# Mutations at the interface between a minibinder and a DUF4303 protein

Target, a DUF4303 domain-containing protein from Gammaproteobacteria: MSFQKLQQKIVAAGKKAFPAIRAQHPDEQFYFFGLYTSGSYSYVTPTCSTYQGLKEVVEAYQTEAYFAAMPKDELVKSLKWSPCDSPLHTEGEDYFEELDAELLFIDEELDRLYSGKPDEKEVDAFVHQIENCLIQAMKELDAAGVFGTPEERAQVTLGIMMGDQSTEDRIRFVKALNPPDLAEQFVLDQAEF

Starting binder, 86 residues: RRRYQTIRLKKQLEQLVDKALAKARRKSLNRSKDDDDPDEVEEEFAETRKKLREAARELWRKYRSGKMSSDEVLPLLEELIKEILE

Computed backbone of the complex, before any changes:
Amino acid sequence: MSFQKLQQKIVAAGKKAFPAIRAQHPDEQFYFFGLYTSGSYSYVTPTCSTYQGLKEVVEAYQTEAYFAAMPKDELVKSLKWSPCDSPLHTEGEDYFEELDAELLFIDEELDRLYSGKPDEKEVDAFVHQIENCLIQAMKELDAAGVFGTPEERAQVTLGIMMGDQSTEDRIRFVKALNPPDLAEQFVLDQAEF
Amino acid sequence: RRRYQTIRLKKQLEQLVDKALAKARRKSLNRSKDDDDPDEVEEEFAETRKKLREAARELWRKYRSGKMSSDEVLPLLEELIKEILE
């Protein structure tokens, strides 16, 4: 297995998934598209967020007394960049089924690298190869126009997200994938957490 | 087709944990604003993260060993998540 092959499969899946997602929600305004994964990289799925979906998840959270007591604008800010909370999270994932074998290999390789006394430099180097693969796949998708017209793209932030992700890492991915004005706004939004 | 079911189940387990962690982190950050001790709040979040990951790992192991079916794993994890987040 090569990362070039994995990258090509992600691009092929994304070229089907992201236009299908946009077509299924024509009355919604998207503000985020991305790839979502776990810390073990055992899966890669699409993820996306719309302002309509953000309102839905805020309302769902407010049915719990704890979150109903939060100021609404604070709850909105905390949920805006949390793709796993989006109602559209993982929509289009079936197009990514062809990646499962390559991702299983990555999961097994990480298990091997973490066995015994792991070599931090070797683990970091392998993780960086995975991250670069995801970044390049998103760049190819962006260049292919799957995230909308130029006008729509200017209103959308691209990212690579995962559970238990550091703020530093999520900012690094957004800076790699977006024009400076979108990346700068994303950074400002992170400071309010 | 069993291989696809196994891969899909692992993905679903991890996604449930990720969503639970996001909710727990959101509560943790909000508590820090309410004059709670930030170090104590972070320690409680770390314990919650440990419990969530251990629950998912144990259920995954039981599924892989044949001791639990795919139909049992996700509902049980959802119940454990609810208990852990209370």
């Amino acid at each position: 297995m090569s990362f070039q092959k994995l990258q090509q499969k992600i691009v092929a899946a994304g070229k089907k998934a992201f236009p299908a997602i946009r077509a299924q929600h024509p009355d919604e305004q998207f503000y985020f598209f991305g790839l979502y994964t776990s810390g073990s990289y055992s899966y890669v799925t699409p993820t996306c967020s719309t302002y309509q979906g953000l309102k839905e998840v805020v309302e769902a959270y407010q049915t719990e007394a704890y979150f109903a007591a939060m100021p609404k604008d604070e709850l909105v800010k905390s949920l805006k960049w949390s793709p796993c909370d989006s109602p559209l999270h993982t929509e289009g994932e079936d197009y990514f089924e062809e990646l499962d074998a390559e991702l299983l290999f990555i999961d097994e390789e990480l298990d091997r690298l973490y066995s015994g006394k792991p070599d931090e430099k070797e683990v970091d180097a392998f993780v960086h190869q995975i991250e670069n693969c995801l970044i390049q796949a998103m760049k190819e998708l962006d260049a292919a126009g799957v995230f909308g017209t130029p006008e729509e793209r200017a209103q959308v932030t691209l990212g690579i997200m995962m559970g238990d992700q550091s703020t530093e890492d999520r900012i690094r991915f957004v800076k790699a994938l977006n024009p400076p004005d979108l990346a700068e706004q994303f950074v400002l939004d992170q400071a309010e957490f | 087709r069993r291989r696809y079911q196994t891969i899909r189940l692992k993905k679903q387990l991890e996604q449930l944990v990720d969503k639970a962690l996001a909710k727990a982190r959101r509560k943790s950050l909000n508590r820090s604003k309410d004059d709670d001790d930030p170090d104590e709040v972070e320690e409680e979040f770390a314990e919650t993260r440990k419990k969530l990951r251990e629950a998912a790992r144990e259920l995954w192991r039981k599924y892989r060993s044949g001791k639990m079916s795919s139909d049992e794993v996700l509902p049980l994890l959802e119940e454990l998540i609810k208990e852990i987040l209370e």

## The site

The binder's first helix began beside target Asp100, Leu104 and Asp107, crossed a loop bearing Ser38, Ser42 and Tyr43, and ended near Tyr61, Tyr66, Phe67 and Met70. Its second helix reached target Asp164.

All structures and binding effects described here came from computation, not measurement. Each design was made from, and compared with, the best one so far, called the reference.

## Along the first helix

The first design combined K10H, K11N and Q15L. Binder Lys10 and Lys11 had formed salt bridges with target Asp107 and Glu93, respectively, and Lys11 and Gln15 had rested against target Tyr43. Predicted binding was reduced. His10 only grazed target Ser42, Asn11 stayed on Tyr43, and Leu15 met Tyr36, His89 and Thr90. Losing both salt bridges may have outweighed the new packing, although the mutations were not separated.

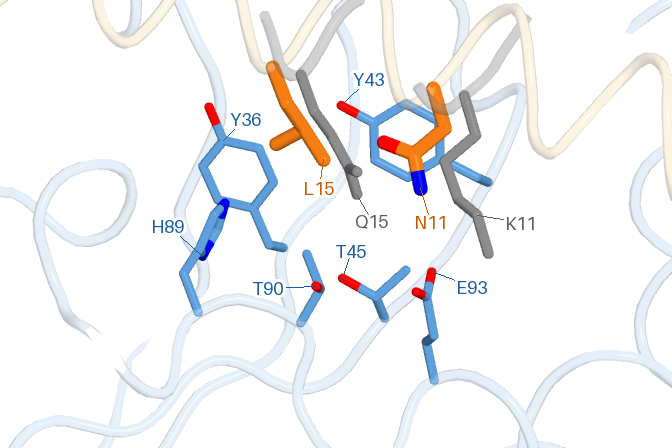
Q15L and K11N near target Tyr36, Tyr43, His89, Thr90 and Glu93, with old side chains in gray, new ones in orange and target residues in blue. Throughout, dashed lines are the polar contacts of just the one model drawn; only those that persist from model to model count as bonds in the text.

N30L replaced a binder asparagine that hydrogen-bonded to target Tyr66 and lay against Met70. The mutation was computed to be unfavorable. Leucine kept the Met70 contact but had no polar group to offer Tyr66, and binder Arg26 also lost its hydrogen bonds to target Ser78. A small polar side chain probably suited this spot better.

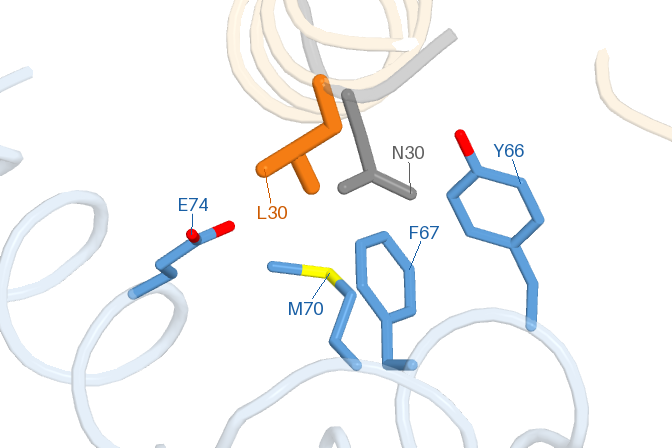
N30L beside target Tyr66, Phe67, Met70 and Glu74.

K23A shortened binder Lys23, which had lain across target Tyr61 and Phe67 and paired with Glu64. Predicted affinity decreased sharply, and the binder could no longer be placed reliably on the target. Lysine apparently served two purposes, covering the aromatic rings with its hydrocarbon stem and meeting the acid with its charged tip. Alanine was too short for either.

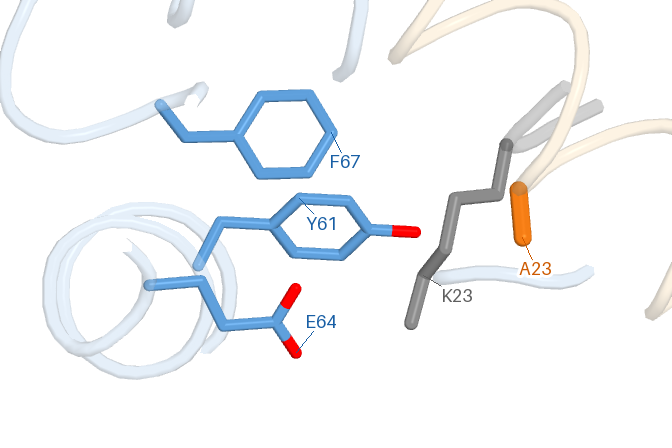
K23A with target Tyr61, Glu64 and Phe67.

## The Asp164 contact and the Leu104 surface

R31K and R53Q were introduced together. Binder Arg31 had only brushed target Tyr66, whereas Arg53 had formed a salt bridge with target Asp164. Predicted binding was essentially unchanged, and the reference was retained. Lys31 remained marginal and Gln53 made no persistent contact. The bridge seemed dispensable, perhaps because binder Arg49 also paired with Asp164.

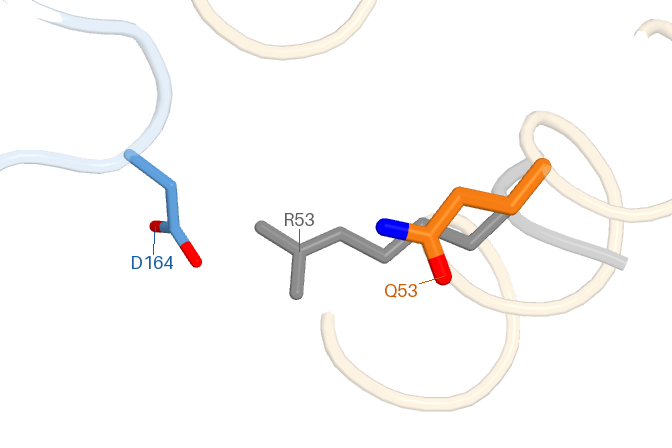
R53Q near target Asp164.

The next design carried I7L, Q15M and I84L. Binder Ile7 had touched target Asp100, Gln15 had touched target Tyr43, and Ile84, in the third helix, had no stable target contact. Predicted binding was improved, and this design became the reference. Leu7 settled against target Leu103 and Leu104, Met15 spanned Tyr43 and Thr90, and binder Tyr4 gained contact with Leu104, while Leu84 still made no lasting contact. Better nonpolar packing was a plausible cause, but no single mutation could be credited.

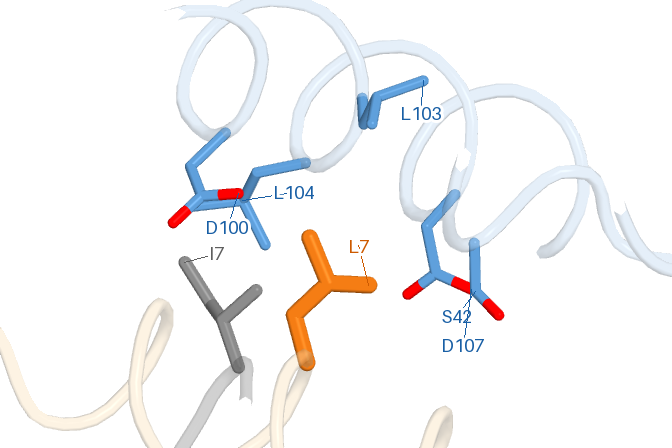
I7L among target Ser42, Asp100, Leu103, Leu104 and Asp107.

## The serine loop, Tyr36 and the aromatic patch

K10N, D18Y and R26Q altered three polar contacts. Binder Lys10 had touched target Ser42 and paired with Asp107, and binder Asp18 had hydrogen-bonded to target Tyr36. Binder Arg26 had hydrogen-bonded to target Tyr61 and Ser78, leaned on Phe67 and Leu79, and paired with Asp85. The combination was computed to be strongly unfavorable. No dependable bound arrangement emerged, so the loss could not be traced to any one position.

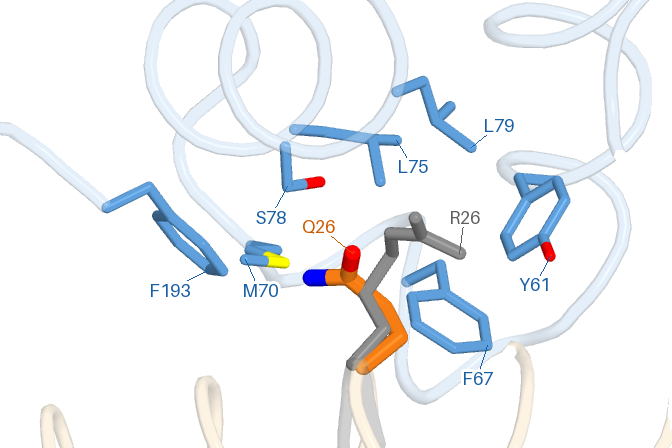
R26Q overlaid on the reference pose, with target Tyr61, Phe67, Met70, Ser78 and Leu79.

E14V and D18N removed two binder carboxylates. Glu14 had hydrogen-bonded to target Ser38, Ser40 and Ser42, and Asp18 to target Tyr36. Predicted affinity fell steeply, and the binder's placement was again uncertain. Valine cannot hydrogen-bond through its side chain, and asparagine is a weaker acceptor than aspartate, so either change or both could have contributed.

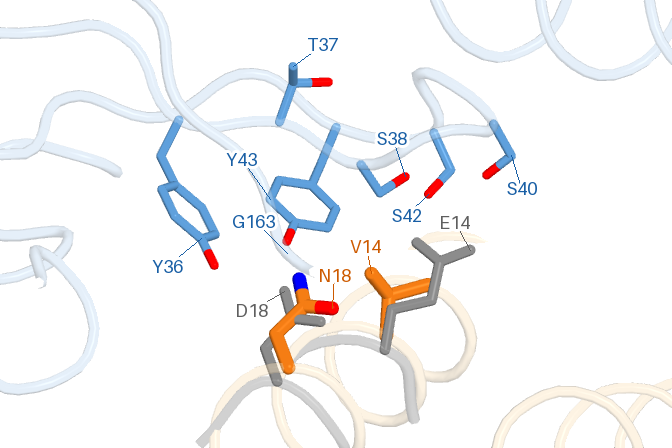
E14V and D18N superimposed on the reference pose, near target Tyr36, Ser38, Ser40, Ser42 and Tyr43.

D18E lengthened the binder's partner for target Tyr36, while R26E reversed the charge of the arginine that contacted target Tyr61, Phe67, Ser78, Leu79 and Asp85. Predicted binding was greatly reduced, with no trustworthy model of the complex. Glu26 might have been repelled by Asp85. However, all three of these designs had changed binder Asp18, so a strict requirement there was also possible.

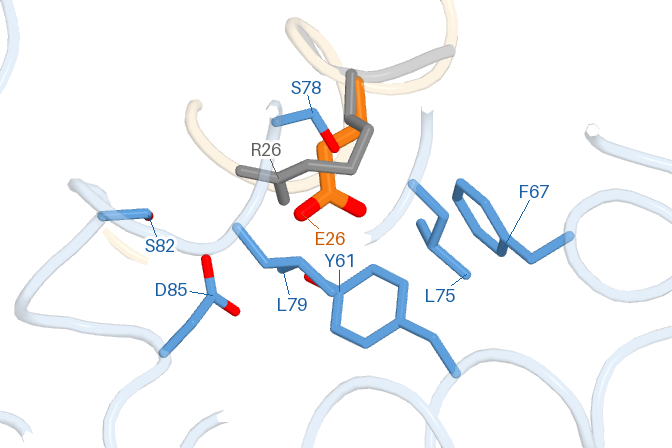
R26E laid over the reference pose, with target Tyr61, Phe67, Ser78, Ser82 and Asp85.

E14D shortened the binder acid that reached target Ser38, Ser40 and Ser42. Predicted affinity stayed about the same, and the mutation was not adopted. Asp14 lay against target Tyr43 without the serine hydrogen bonds, and binder Arg8 gained a salt bridge to target Asp94. The serine network was apparently not essential, or its loss was offset.

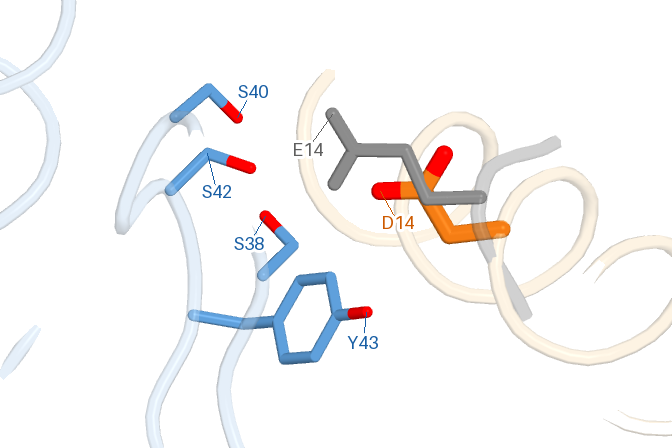
E14D beside target Ser38, Ser40, Ser42 and Tyr43.

R3Q was paired with K19F. Binder Arg3 had rested on target Leu104 and formed a salt bridge with Glu108, while binder Lys19 had scarcely reached target Cys84. The pair was computed to be highly unfavorable. Gln3 nearly lost Leu104, binder Tyr4 withdrew from target Ala101 and Leu104, and Phe19 pressed against target Asp85. An aromatic ring may have been a poor neighbor for that carboxylate, although the looser packing on Leu104 could also have mattered.

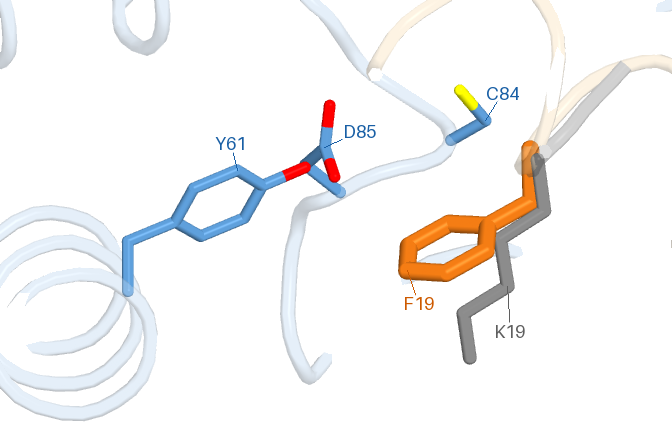
K19F near target Tyr61, Cys84 and Asp85.

E14P put proline in place of the binder glutamate bonded to the three target serines. Predicted affinity decreased. Pro14 touched target Tyr43, while binder Arg3 lost its bridge to target Glu108 and Tyr4 lost packing. Since aspartate had given up the same serine bonds at little predicted cost, the likelier causes were proline's distortion of the helix or the loss of the negative charge.

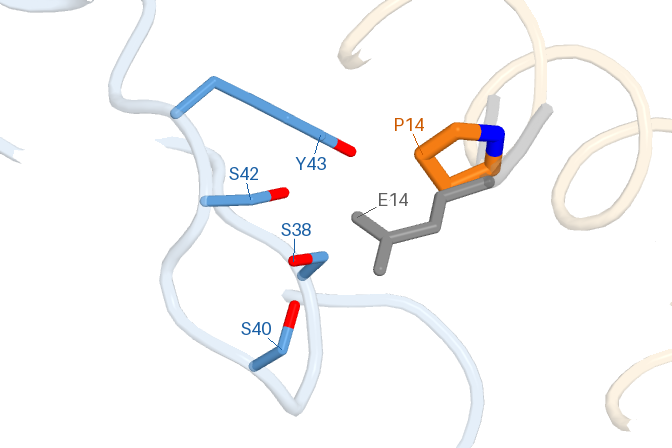
E14P with target Ser38, Ser40, Ser42 and Tyr43.

## Both ends of the first helix and the Asp164 edge

R3A and S28A introduced two alanines. Binder Arg3 had contacted target Leu104 and Glu108, whereas Ser28 had no regular partner on the target. Predicted affinity increased, and both mutations were carried into the new reference. Ala3 kept the Leu104 contact without the salt bridge, and Ala28 met Phe193 at the target's C terminus. The added nonpolar contact and alanine's preference for helices may both have helped, but the two mutations were not tested apart.

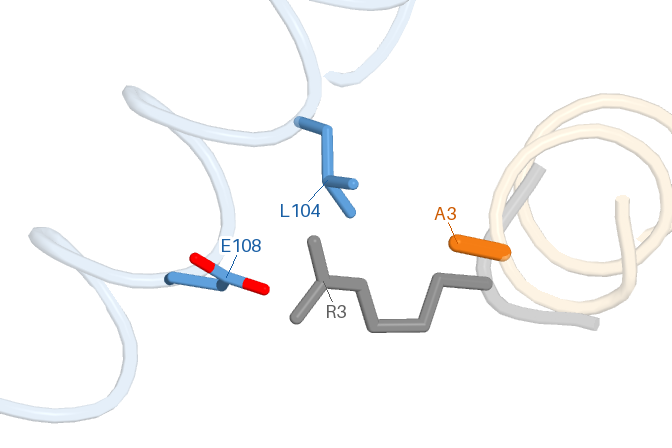
R3A beside target Leu104 and Glu108.

L21N changed a binder leucine that made only glancing contact with target Asp164. Predicted binding was severely reduced. Asn21 touched Asp164 just as lightly, and binder Arg49 even regained a salt bridge to it, so the interface contacts did not explain the result. Leu21 may have supported the binder's own fold, a role for which a polar residue with low helix propensity is poorly suited.

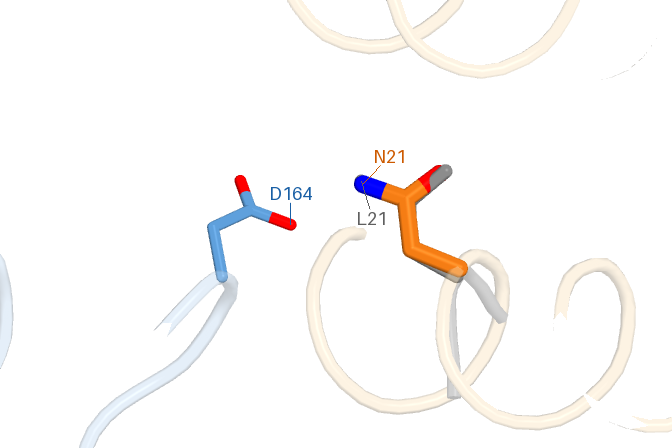
L21N near target Asp164.

R26V removed the binder arginine that hydrogen-bonded to target Tyr61, Ser78 and Ser82, lay on Phe67 and Leu79, and paired with Asp85. The mutation was computed to be favorable and entered the reference. Val26 nestled against target Tyr61, Phe67, Met70 and Ser78, and binder Lys19 gained a hydrogen bond to the backbone of target Cys84. A compact nonpolar group probably fitted this largely hydrophobic patch without the cost of stripping water from a charge. Loss of arginine alone was therefore unlikely to explain the earlier designs containing R26Q or R26E.

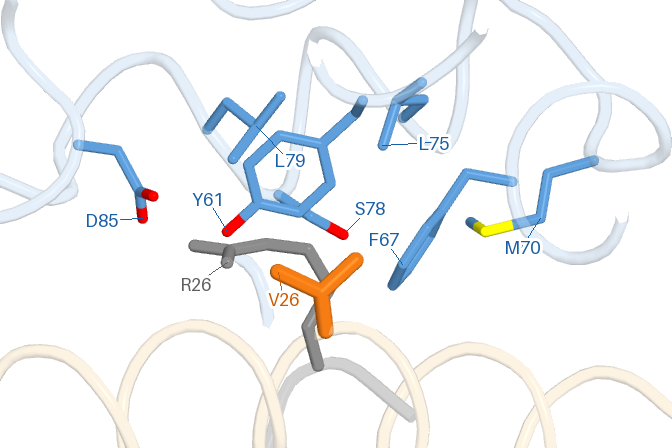
R26V among target Tyr61, Phe67, Met70, Ser78, Leu79 and Asp85.

## Tyr43, Glu64 and the target's C terminus

K11Q neutralized the binder lysine that rested on target Tyr43 and paired with Glu93. Predicted binding was effectively unchanged, so lysine was kept. Gln11 stayed on Tyr43 and hydrogen-bonded to the backbone of target Ser42, apparently trading one polar contact for another of similar value.

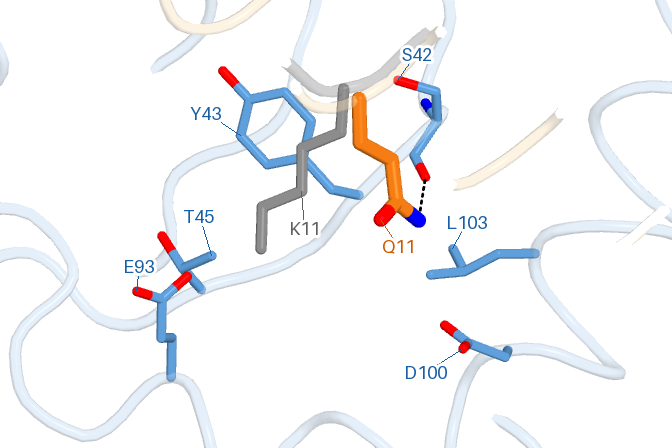
K11Q with target Ser42, Tyr43 and Glu93.

Another design combined Y4M, K23R and P38Y. Binder Tyr4 had covered target Asp100, Ala101 and Leu104, Lys23 had engaged target Tyr61, Phe67 and Glu64, and Pro38 had just reached target Phe193. Predicted affinity decreased. Met4 lost Leu104, and Arg23 kept Tyr61 and Glu64 but lost Phe67. Tyr38 lay against Glu192 and Phe193 and hydrogen-bonded to the latter's backbone, while binder Val26 lost target Met70. The forfeited nonpolar contacts may have outweighed the gains, though individual effects were unresolved.

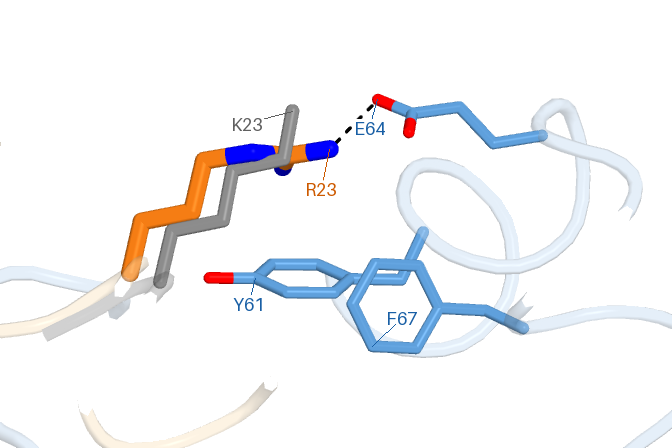
K23R beside target Tyr61, Glu64 and Phe67.

L29I changed the branching of a binder side chain lying against target Ala191, Glu192 and Phe193. Predicted affinity was about the same, and leucine remained. Isoleucine made the same contacts, suggesting that this terminal segment accepted either shape.

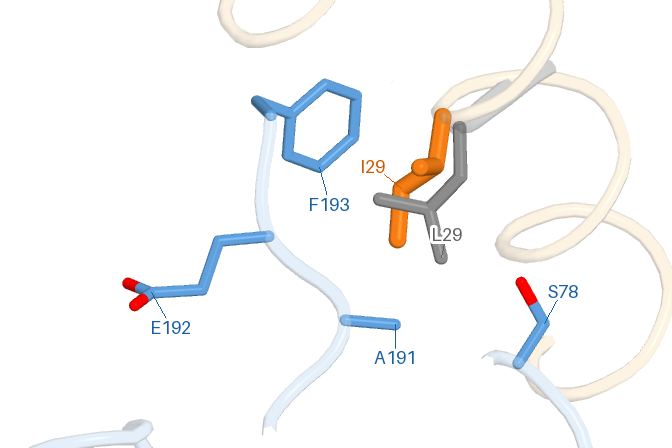
L29I near target Ser78, Ala191, Glu192 and Phe193.

## The resulting interface

The best design carried R3A, I7L, Q15M, R26V, S28A and I84L. Its interface was modelled with confidence, and its predicted binding was greatly improved over the start.

Final binder: RRAYQTLRLKKQLEMLVDKALAKARVKALNRSKDDDDPDEVEEEFAETRKKLREAARELWRKYRSGKMSSDEVLPLLEELIKELLE

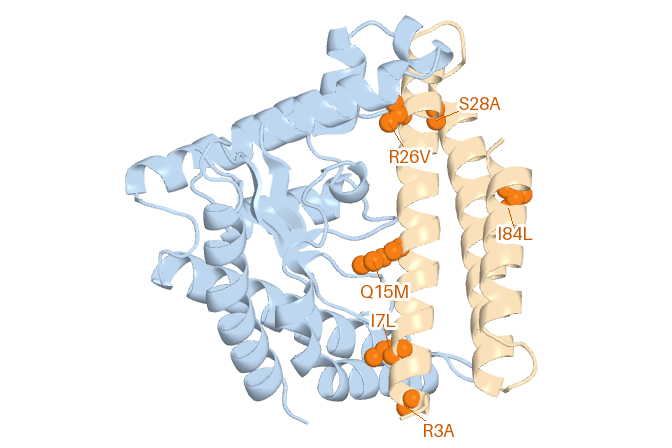
The final complex, with the target in pale blue, the binder in pale orange and side chains that differ from the start as orange spheres.

The predictions favored a long first helix with nonpolar contacts toward both ends. Near its start, binder Ala3, Tyr4 and Leu7 covered the surface around target Leu104, followed by Met15 on target Tyr43 and Thr90. Farther along, single mutations gave the clearest guidance. Position 23 favored a long, positive side chain, with lysine spanning target Tyr61, Phe67 and Glu64. Position 26 favored compact, nonpolar valine, and position 30 an asparagine able to bond to target Tyr66. Ala28 and either leucine or isoleucine at 29 met target Phe193.

The predictions also favored keeping binder Leu21, despite its minimal target contact. Asp18 facing target Tyr36 and Lys10 facing target Asp107 seemed worth retaining, although neither was mutated alone. Position 14 accepted either acid, position 11 lysine or glutamine, and the salt bridge from Arg53 appeared optional. The changes to avoid were alanine at 23, asparagine at 21, leucine at 30 and proline at 14 and, less certainly, phenylalanine at 19 or an acid at 26, both close to target Asp85.